# Reading the interface between a minibinder and a UPF0301 protein

The target is UPF0301 protein B7Y25_00995, from Pseudomonadota: MKFLTIPLIFKKSKISVAEKHTKLKNFKRIDVMDTNGSLVGKFLVSTPHMEDSLFFKTIILICGQDEHGVVGLILNRPLDTPSLRDLLIELKLSTISSQASSRIYFGGPVDTSRGFVLHTPDYKGPDTLEMSVEGQEFCLTNRIDVLAHISEGRGPQKFLFLLGYTGWETSQLDQELRENTWLLTDGKKDFIFEKEVSSQWDTLYRDLKINPDCLFRESGRA

The starting binder has 94 residues: RRFRFRTRRRSPRRQRRLRRLFDEFREVLEAFRRSDGGDPELARRLIEIAEEIQEEAGSWFFVVLFAYWFRRFFEDPGDEEALRRLLALVEEYR

Computed backbone of the complex, before any changes:
Amino acid sequence: MKFLTIPLIFKKSKISVAEKHTKLKNFKRIDVMDTNGSLVGKFLVSTPHMEDSLFFKTIILICGQDEHGVVGLILNRPLDTPSLRDLLIELKLSTISSQASSRIYFGGPVDTSRGFVLHTPDYKGPDTLEMSVEGQEFCLTNRIDVLAHISEGRGPQKFLFLLGYTGWETSQLDQELRENTWLLTDGKKDFIFEKEVSSQWDTLYRDLKINPDCLFRESGRA
Amino acid sequence: RRFRFRTRRRSPRRQRRLRRLFDEFREVLEAFRRSDGGDPELARRLIEIAEEIQEEAGSWFFVVLFAYWFRRFFEDPGDEEALRRLLALVEEYR
Repeated sequence: MKFLTIPLIFKKSKISVAEKHTKLKNFKRIDVMDTNGSLVGKFLVSTPHMEDSLFFKTIILICGQDEHGVVGLILNRPLDTPSLRDLLIELKLSTISSQASSRIYFGGPVDTSRGFVLHTPDYKGPDTLEMSVEGQEFCLTNRIDVLAHISEGRGPQKFLFLLGYTGWETSQLDQELRENTWLLTDGKKDFIFEKEVSSQWDTLYRDLKINPDCLFRESGRA
Repeated sequence: RRFRFRTRRRSPRRQRRLRRLFDEFREVLEAFRRSDGGDPELARRLIEIAEEIQEEAGSWFFVVLFAYWFRRFFEDPGDEEALRRLLALVEEYR
């Protein structure tokens, strides 16, 4: 007979959304970029010159910036596993809410065990960061207790739950833009929570009236 | 390749303890896999290490992901995806 013991992820007495959200104070040592930078809310959209298959046909929302660089979240890479329901089960939280059926997204290859919730402003937690895309407010929350609120049907009206992020030093981003690896464009609010991700990249280029196959890689081009 | 914008340093003591736990976890996990999950002593030891890892980690998202992939692998040692994802998670968090 196979072993049936399943390790408990949380001891009941140590973890409760109502009682233990102060245990999340450790996250104060996790620095995040300032969401007030001039690039925040813009998109980096991969071009056909992208050689890294990880980023083929990706749309990235820039969500943080400082003097050293930017960080972003891939909007159009849902994961097959785990699902949000899988994680709620590990947390011993309810999966009955319709919000619990949401997909988890691959936000980028950096810190893939770090979770982010990009969401509507009807929900705000203690460390929720605010940003604007096309004049509309969006929020970013990096806290586990948002999952408890989602399980109870008290989460944000719309959200993406993302694992990991991507980022660039300023010089690296400048170089990749000069090489036409990325198209930098204003963000589009309707692309943030779009569920039809398989054609989203093509739709964005069409909406911008840009033929991606006509983008050239030229040294010194302005 | 990719820019890691924020570098946080764990305390040296926590880093050393996590490194020891991850190293032992990898060793016991491989032995458990080679036994096709049939050695109860390895199973018990693996659970003990997994619990210690959960207590020492400073990230709730890591703990949840670790628990998910560990449970999938522990319940089915032939699940090569779960093994691959579990090892990748541990290596990245290291």

The site includes target strands bearing Val71 and Gly167, a loop from Pro109 to Arg114, and a helix bearing Leu87 and Glu90. The binder meets it mainly with its N-terminal tail and third helix. All structures and binding effects here are computed, and none is measured. Each variant is compared with the template, the best design so far. Mutations always refer to the binder.

## The rim

P77Y replaces a loop proline that grazes target Lys2. Would you expect it to enhance affinity, reduce it or leave it alone? Predicted affinity falls sharply, and the variant cannot be docked reliably. So faint a contact explains little; proline may instead shape the turn after helix 3.

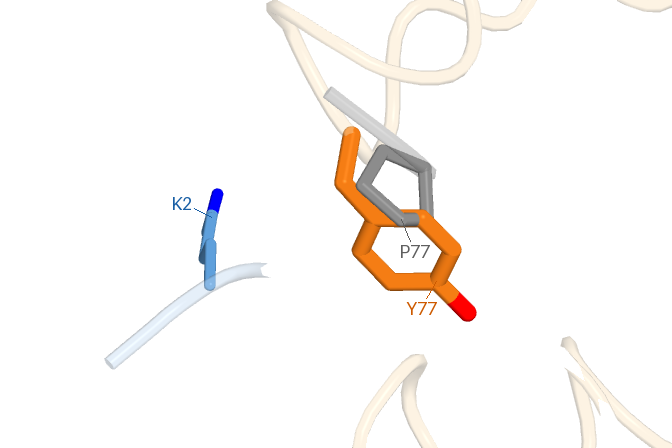
P77Y near target Lys2, overlaid on the template's pose, with the old side chain gray, the new one orange and target residues blue. These views use one predicted model apiece and draw its polar contacts as dashes; some don't hold up in repeat predictions, and the text doesn't count them.

R1N changes the first residue, which brushes target Gln172. Is that a gain, a loss or neutral? It is a large predicted loss, with no dependable placement. Arginine's reach or charge may matter near target Glu169, though its slight contact does not establish this.

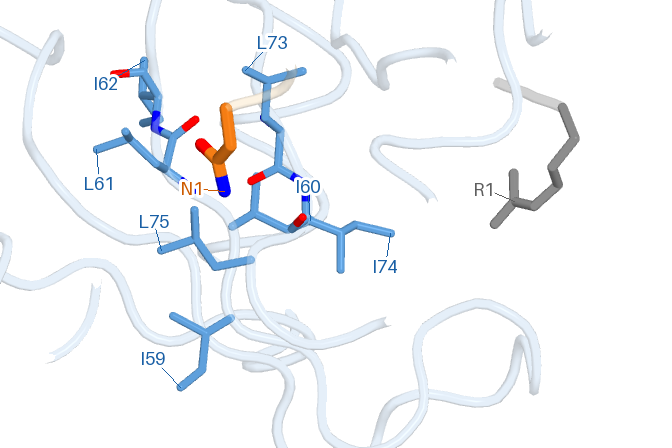
R1N overlaid on the template's pose, with target residues including Ile59, Leu61 and Leu73.

Suppose E75I replaces a helix 3 glutamate that just reaches target Lys2. Would the binder be poorer? Yes, the prediction is poorer, and its position becomes uncertain. Losing a charge that complements the lysine could contribute.

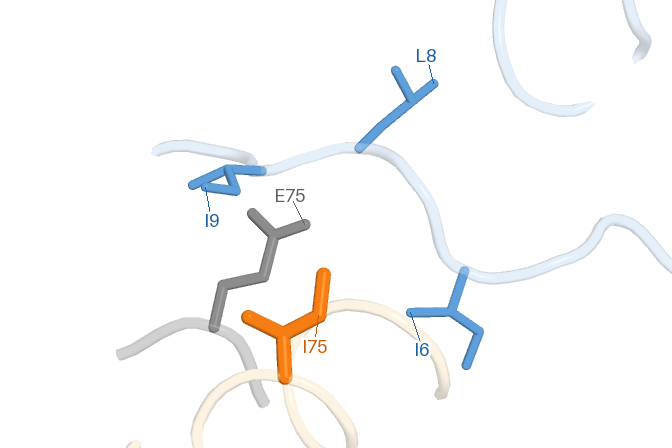
E75I with target Ile6, Leu8 and Ile9.

## The tail and helix 3

R6P alters a tail arginine that skims target Asp31, Val32, Asp66 and Tyr165. Which way does binding move? Steeply upward in the prediction, so this variant becomes the template. The binder shifts: Pro6 makes a backbone hydrogen bond to target Arg114, and binder Phe3 gains target Asp66, His68 and Gly69. Binder Phe62 loses its backbone bond to target Ser113, and binder Val64 leaves target Ile9. Proline restricts the backbone and plausibly holds the tail in a shape that fits.

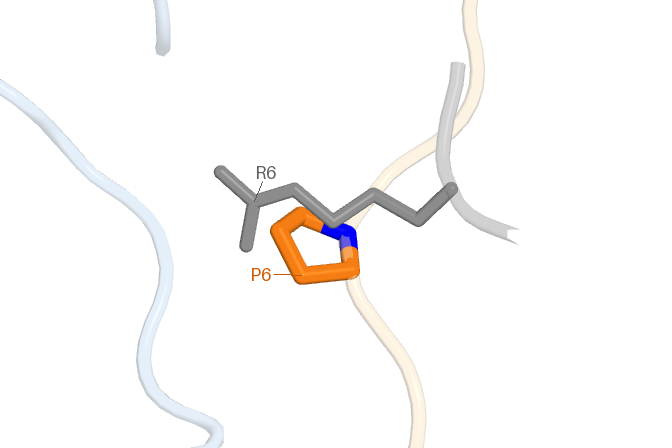
R6P with the old binder overlaid on the new pose, where no target residue is near enough to draw.

R1L comes with R71L. Arg1 now rests against target Glu169, while Arg71, in helix 3, touches target Ile6 and forms a salt bridge with target Glu90. What happens to binding? It is predicted to become much weaker, with no settled arrangement. Leucine cannot pair with either glutamate, but either mutation could be responsible.

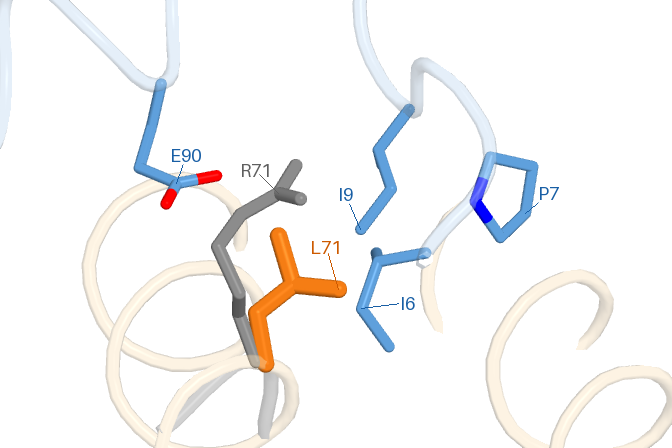
R71L overlaid on the template's pose, with target Ile6, Pro7, Ile9 and Glu90.

T7R and W60E change a tail threonine that grazes target Arg114 and a helix 3 tryptophan lying against target Phe10 and Ile144. Does the pair improve on the template? Yes, predicted binding improves, and both mutations carry forward. Arg7 forms a salt bridge with target Asp111, while Glu60 keeps only the Ile144 contact. A few contacts elsewhere disappear, including binder Ala67 with target Ile9. The new charge pair may outweigh the lost packing, but neither mutation is tested alone.

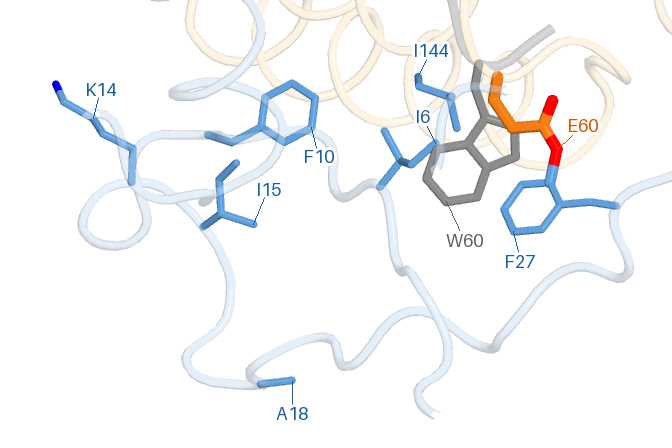
W60E with target residues including Phe10, Lys14 and Ile144.

F70L and R71F alter neighbors in helix 3: Phe70 has no lasting target contact, and Arg71 pairs with target Glu90. Do they enhance affinity, reduce it or neither? Predicted affinity drops greatly, and no reliable complex emerges. Both variants that remove Arg71 fare badly, suggesting its salt bridge matters, although each carries a second mutation.

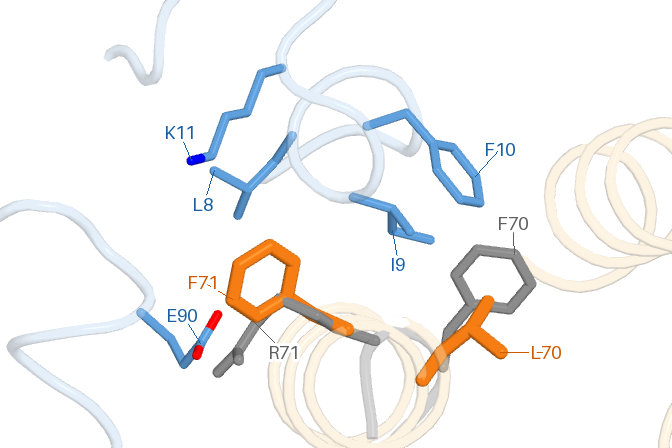
F70L and R71F with target residues including Ile9, Phe10 and Glu90.

F3Y adds a hydroxyl to a tail ring nestled among target residues including Met33, His68, Val71 and Trp168. Gain, loss or neutral? The prediction is neutral, so Phe3 stays. Tyr3 touches only target Gly167, Trp168 and Glu169, and makes a backbone hydrogen bond to Gly167. Binder Arg1 picks up contacts, including a salt bridge with target Asp52, which may offset the lost packing.

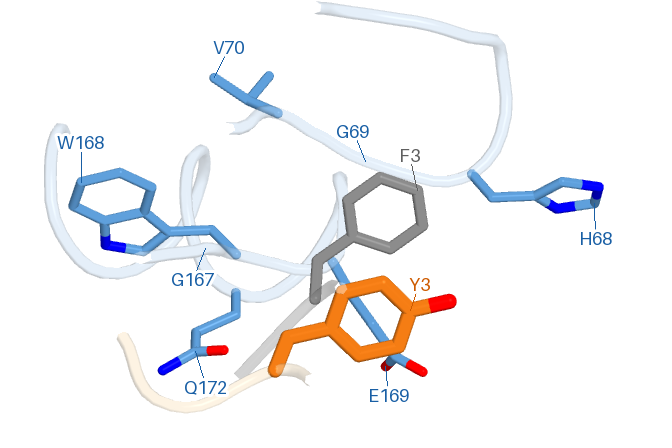
F3Y with target residues including His68, Gly167, Trp168 and Glu169.

## The loops and helix 4

Suppose R8D and G58D put aspartates at two loop positions lacking steady target contacts. Would binding suffer? No, it is predicted to be about as good, and the template stands. Asp8 only brushes target Lys25 and Asn26, and Asp58 finds no regular partner, so both probably lie outside the working interface.

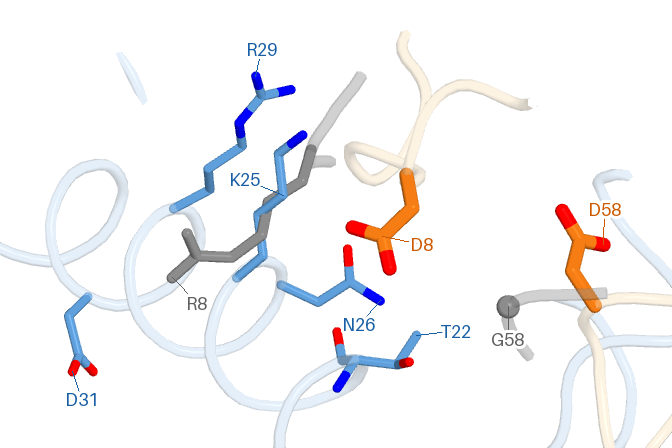
R8D and G58D with target residues including Lys25, Asn26 and Arg29.

G58D, at that unengaged glycine, now accompanies L89I, whose helix 4 leucine sits against target Ser113. Which direction does binding take? Predicted binding stays flat, and neither mutation is kept. Asp58 remains unengaged, and Ile89 just reaches target Thr112. The leucine's contact seems dispensable in this combination.

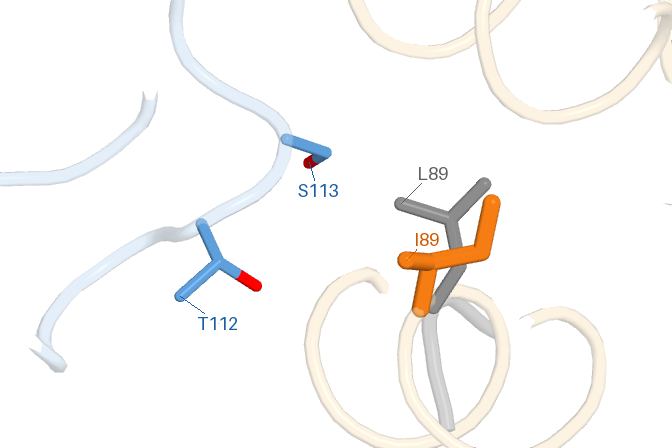
L89I with target Thr112 and Ser113.

## The pocket around target Ile144

R8D, at the free tail arginine, is paired with F61W. Phe61, in helix 3, fits against target Gly115, Arg143, Ile144 and Phe161. What follows for binding? It is predicted to be essentially unchanged, so the template remains. Asp8 holds no contact, while Trp61 adds target Arg114, Asn142 and Leu147, hydrogen-bonding to the backbones of Gly115 and Asn142. The pocket apparently accepts a larger ring without rewarding it.

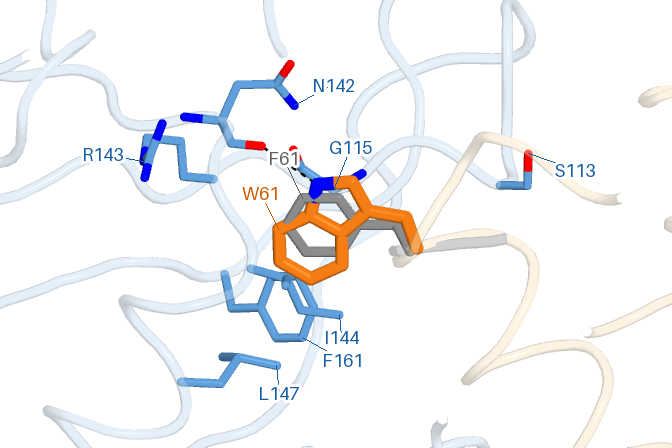
F61W with target residues including Gly115, Asn142, Ile144 and Leu147.

F5L joins F61W in that pocket. The tail's Phe5 lies against target Met33, Val71, Arg114, Phe116 and Tyr165, with a backbone hydrogen bond to Tyr165. Is this variant an improvement? No, it is predicted to be on par and is set aside. Leu5 preserves all those contacts, and Trp61 again bonds to target Asn142. Position 5 probably needs hydrophobic bulk more than aromaticity.

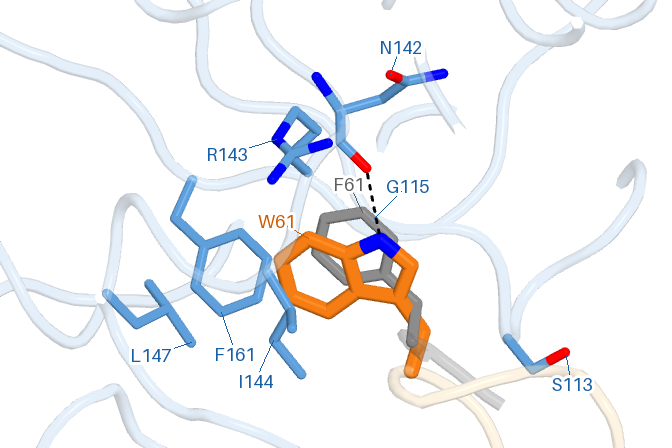
F61W, from the variant with F5L, among target residues including Asn142, Ile144 and Phe161.

E51A changes a helix 2 glutamate with no consistent target contact, again alongside F61W beside target Ile144. Is affinity enhanced, reduced or unaffected? Predicted affinity barely changes, and the template is retained. Ala51 meets target Pro7, and Trp61 repeats its Asn142 bond. With three different partner mutations, tryptophan's extra contacts bring no evident benefit.

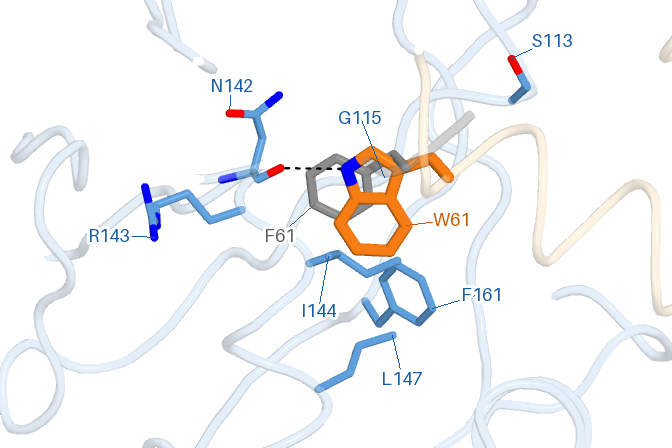
F61W, from the variant with E51A, among target residues including Gly115, Arg143 and Ile144.

## The helical faces

I47W enlarges a helix 2 residue with no steady target contact, and E81L replaces a helix 4 glutamate hydrogen-bonded to target Thr81. Gain, loss or neutral? Predicted binding is neutral, and neither is adopted. Trp47 stays unengaged, and Leu81 only grazes the threonine. Binder Arg85 also loses its bond to that threonine, but binder Tyr68 and Arg72 form new ones, perhaps compensating.

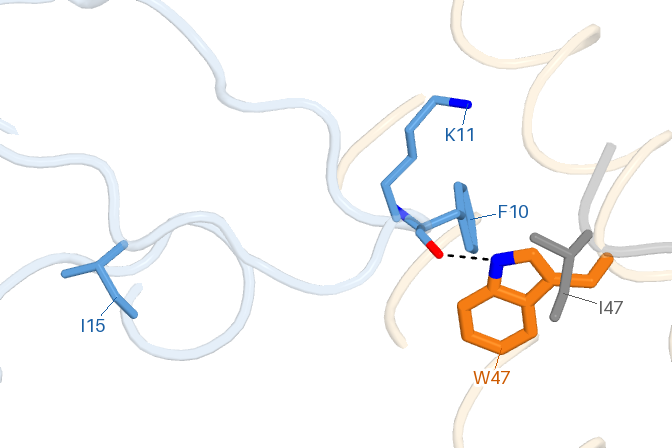
I47W with target Phe10, Lys11 and Ile15.

Suppose A67L enlarges a helix 3 alanine that lightly touches target Glu90. Would the binder be poorer? Yes, far poorer in the prediction. Leu67 reaches target Phe10, but binder Glu60 leaves target Ile144 and the tail's contacts rearrange. The added bulk may disturb how the helix sits.

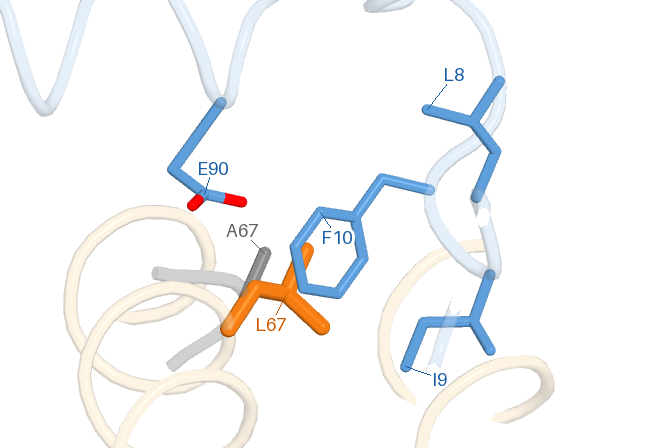
A67L with target Leu8, Ile9, Phe10 and Glu90.

## What the target wants

The best design carries R6P, T7R and W60E, and is predicted to bind far better than the start, with a confidently modelled interface: RRFRFPRRRRSPRRQRRLRRLFDEFREVLEAFRRSDGGDPELARRLIEIAEEIQEEAGSEFFVVLFAYWFRRFFEDPGDEEALRRLLALVEEYR

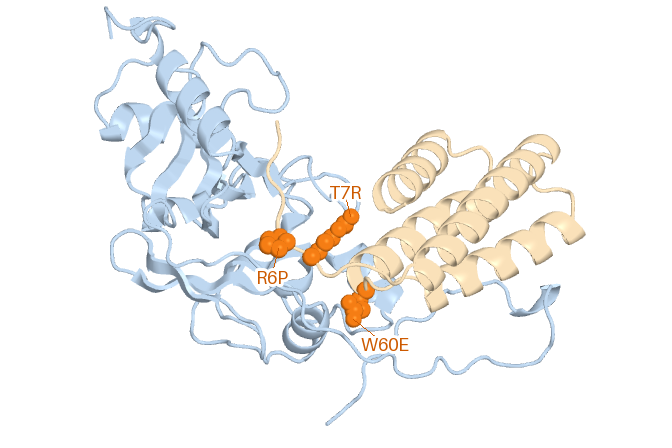
The final complex, with the target pale blue, the binder pale orange and side chains that differ from the start as orange spheres.

The predictions favor a tail with an aromatic residue at position 3 and a hydrophobic one at 5, covering target Met33, Val71 and nearby strands. Proline at 6 gives the largest predicted gain. Binder Arg4 and Arg7 complement target Asp111, though Arg7's benefit is seen only together with Glu60.

In helix 3, they favor an aromatic residue at 61 beside target Ile144, a small one at 67, and Arg71 opposite target Glu90. Binder Val64, Leu65 and Tyr68 cover the target's Leu87 helix, but are never varied.

The predictions argue against bulk at 67, hydrophobic replacements at 71 or 75, and losing Arg1 or Pro77. Even a residue with little target contact can matter, while extra contacts alone do not ensure stronger predicted binding.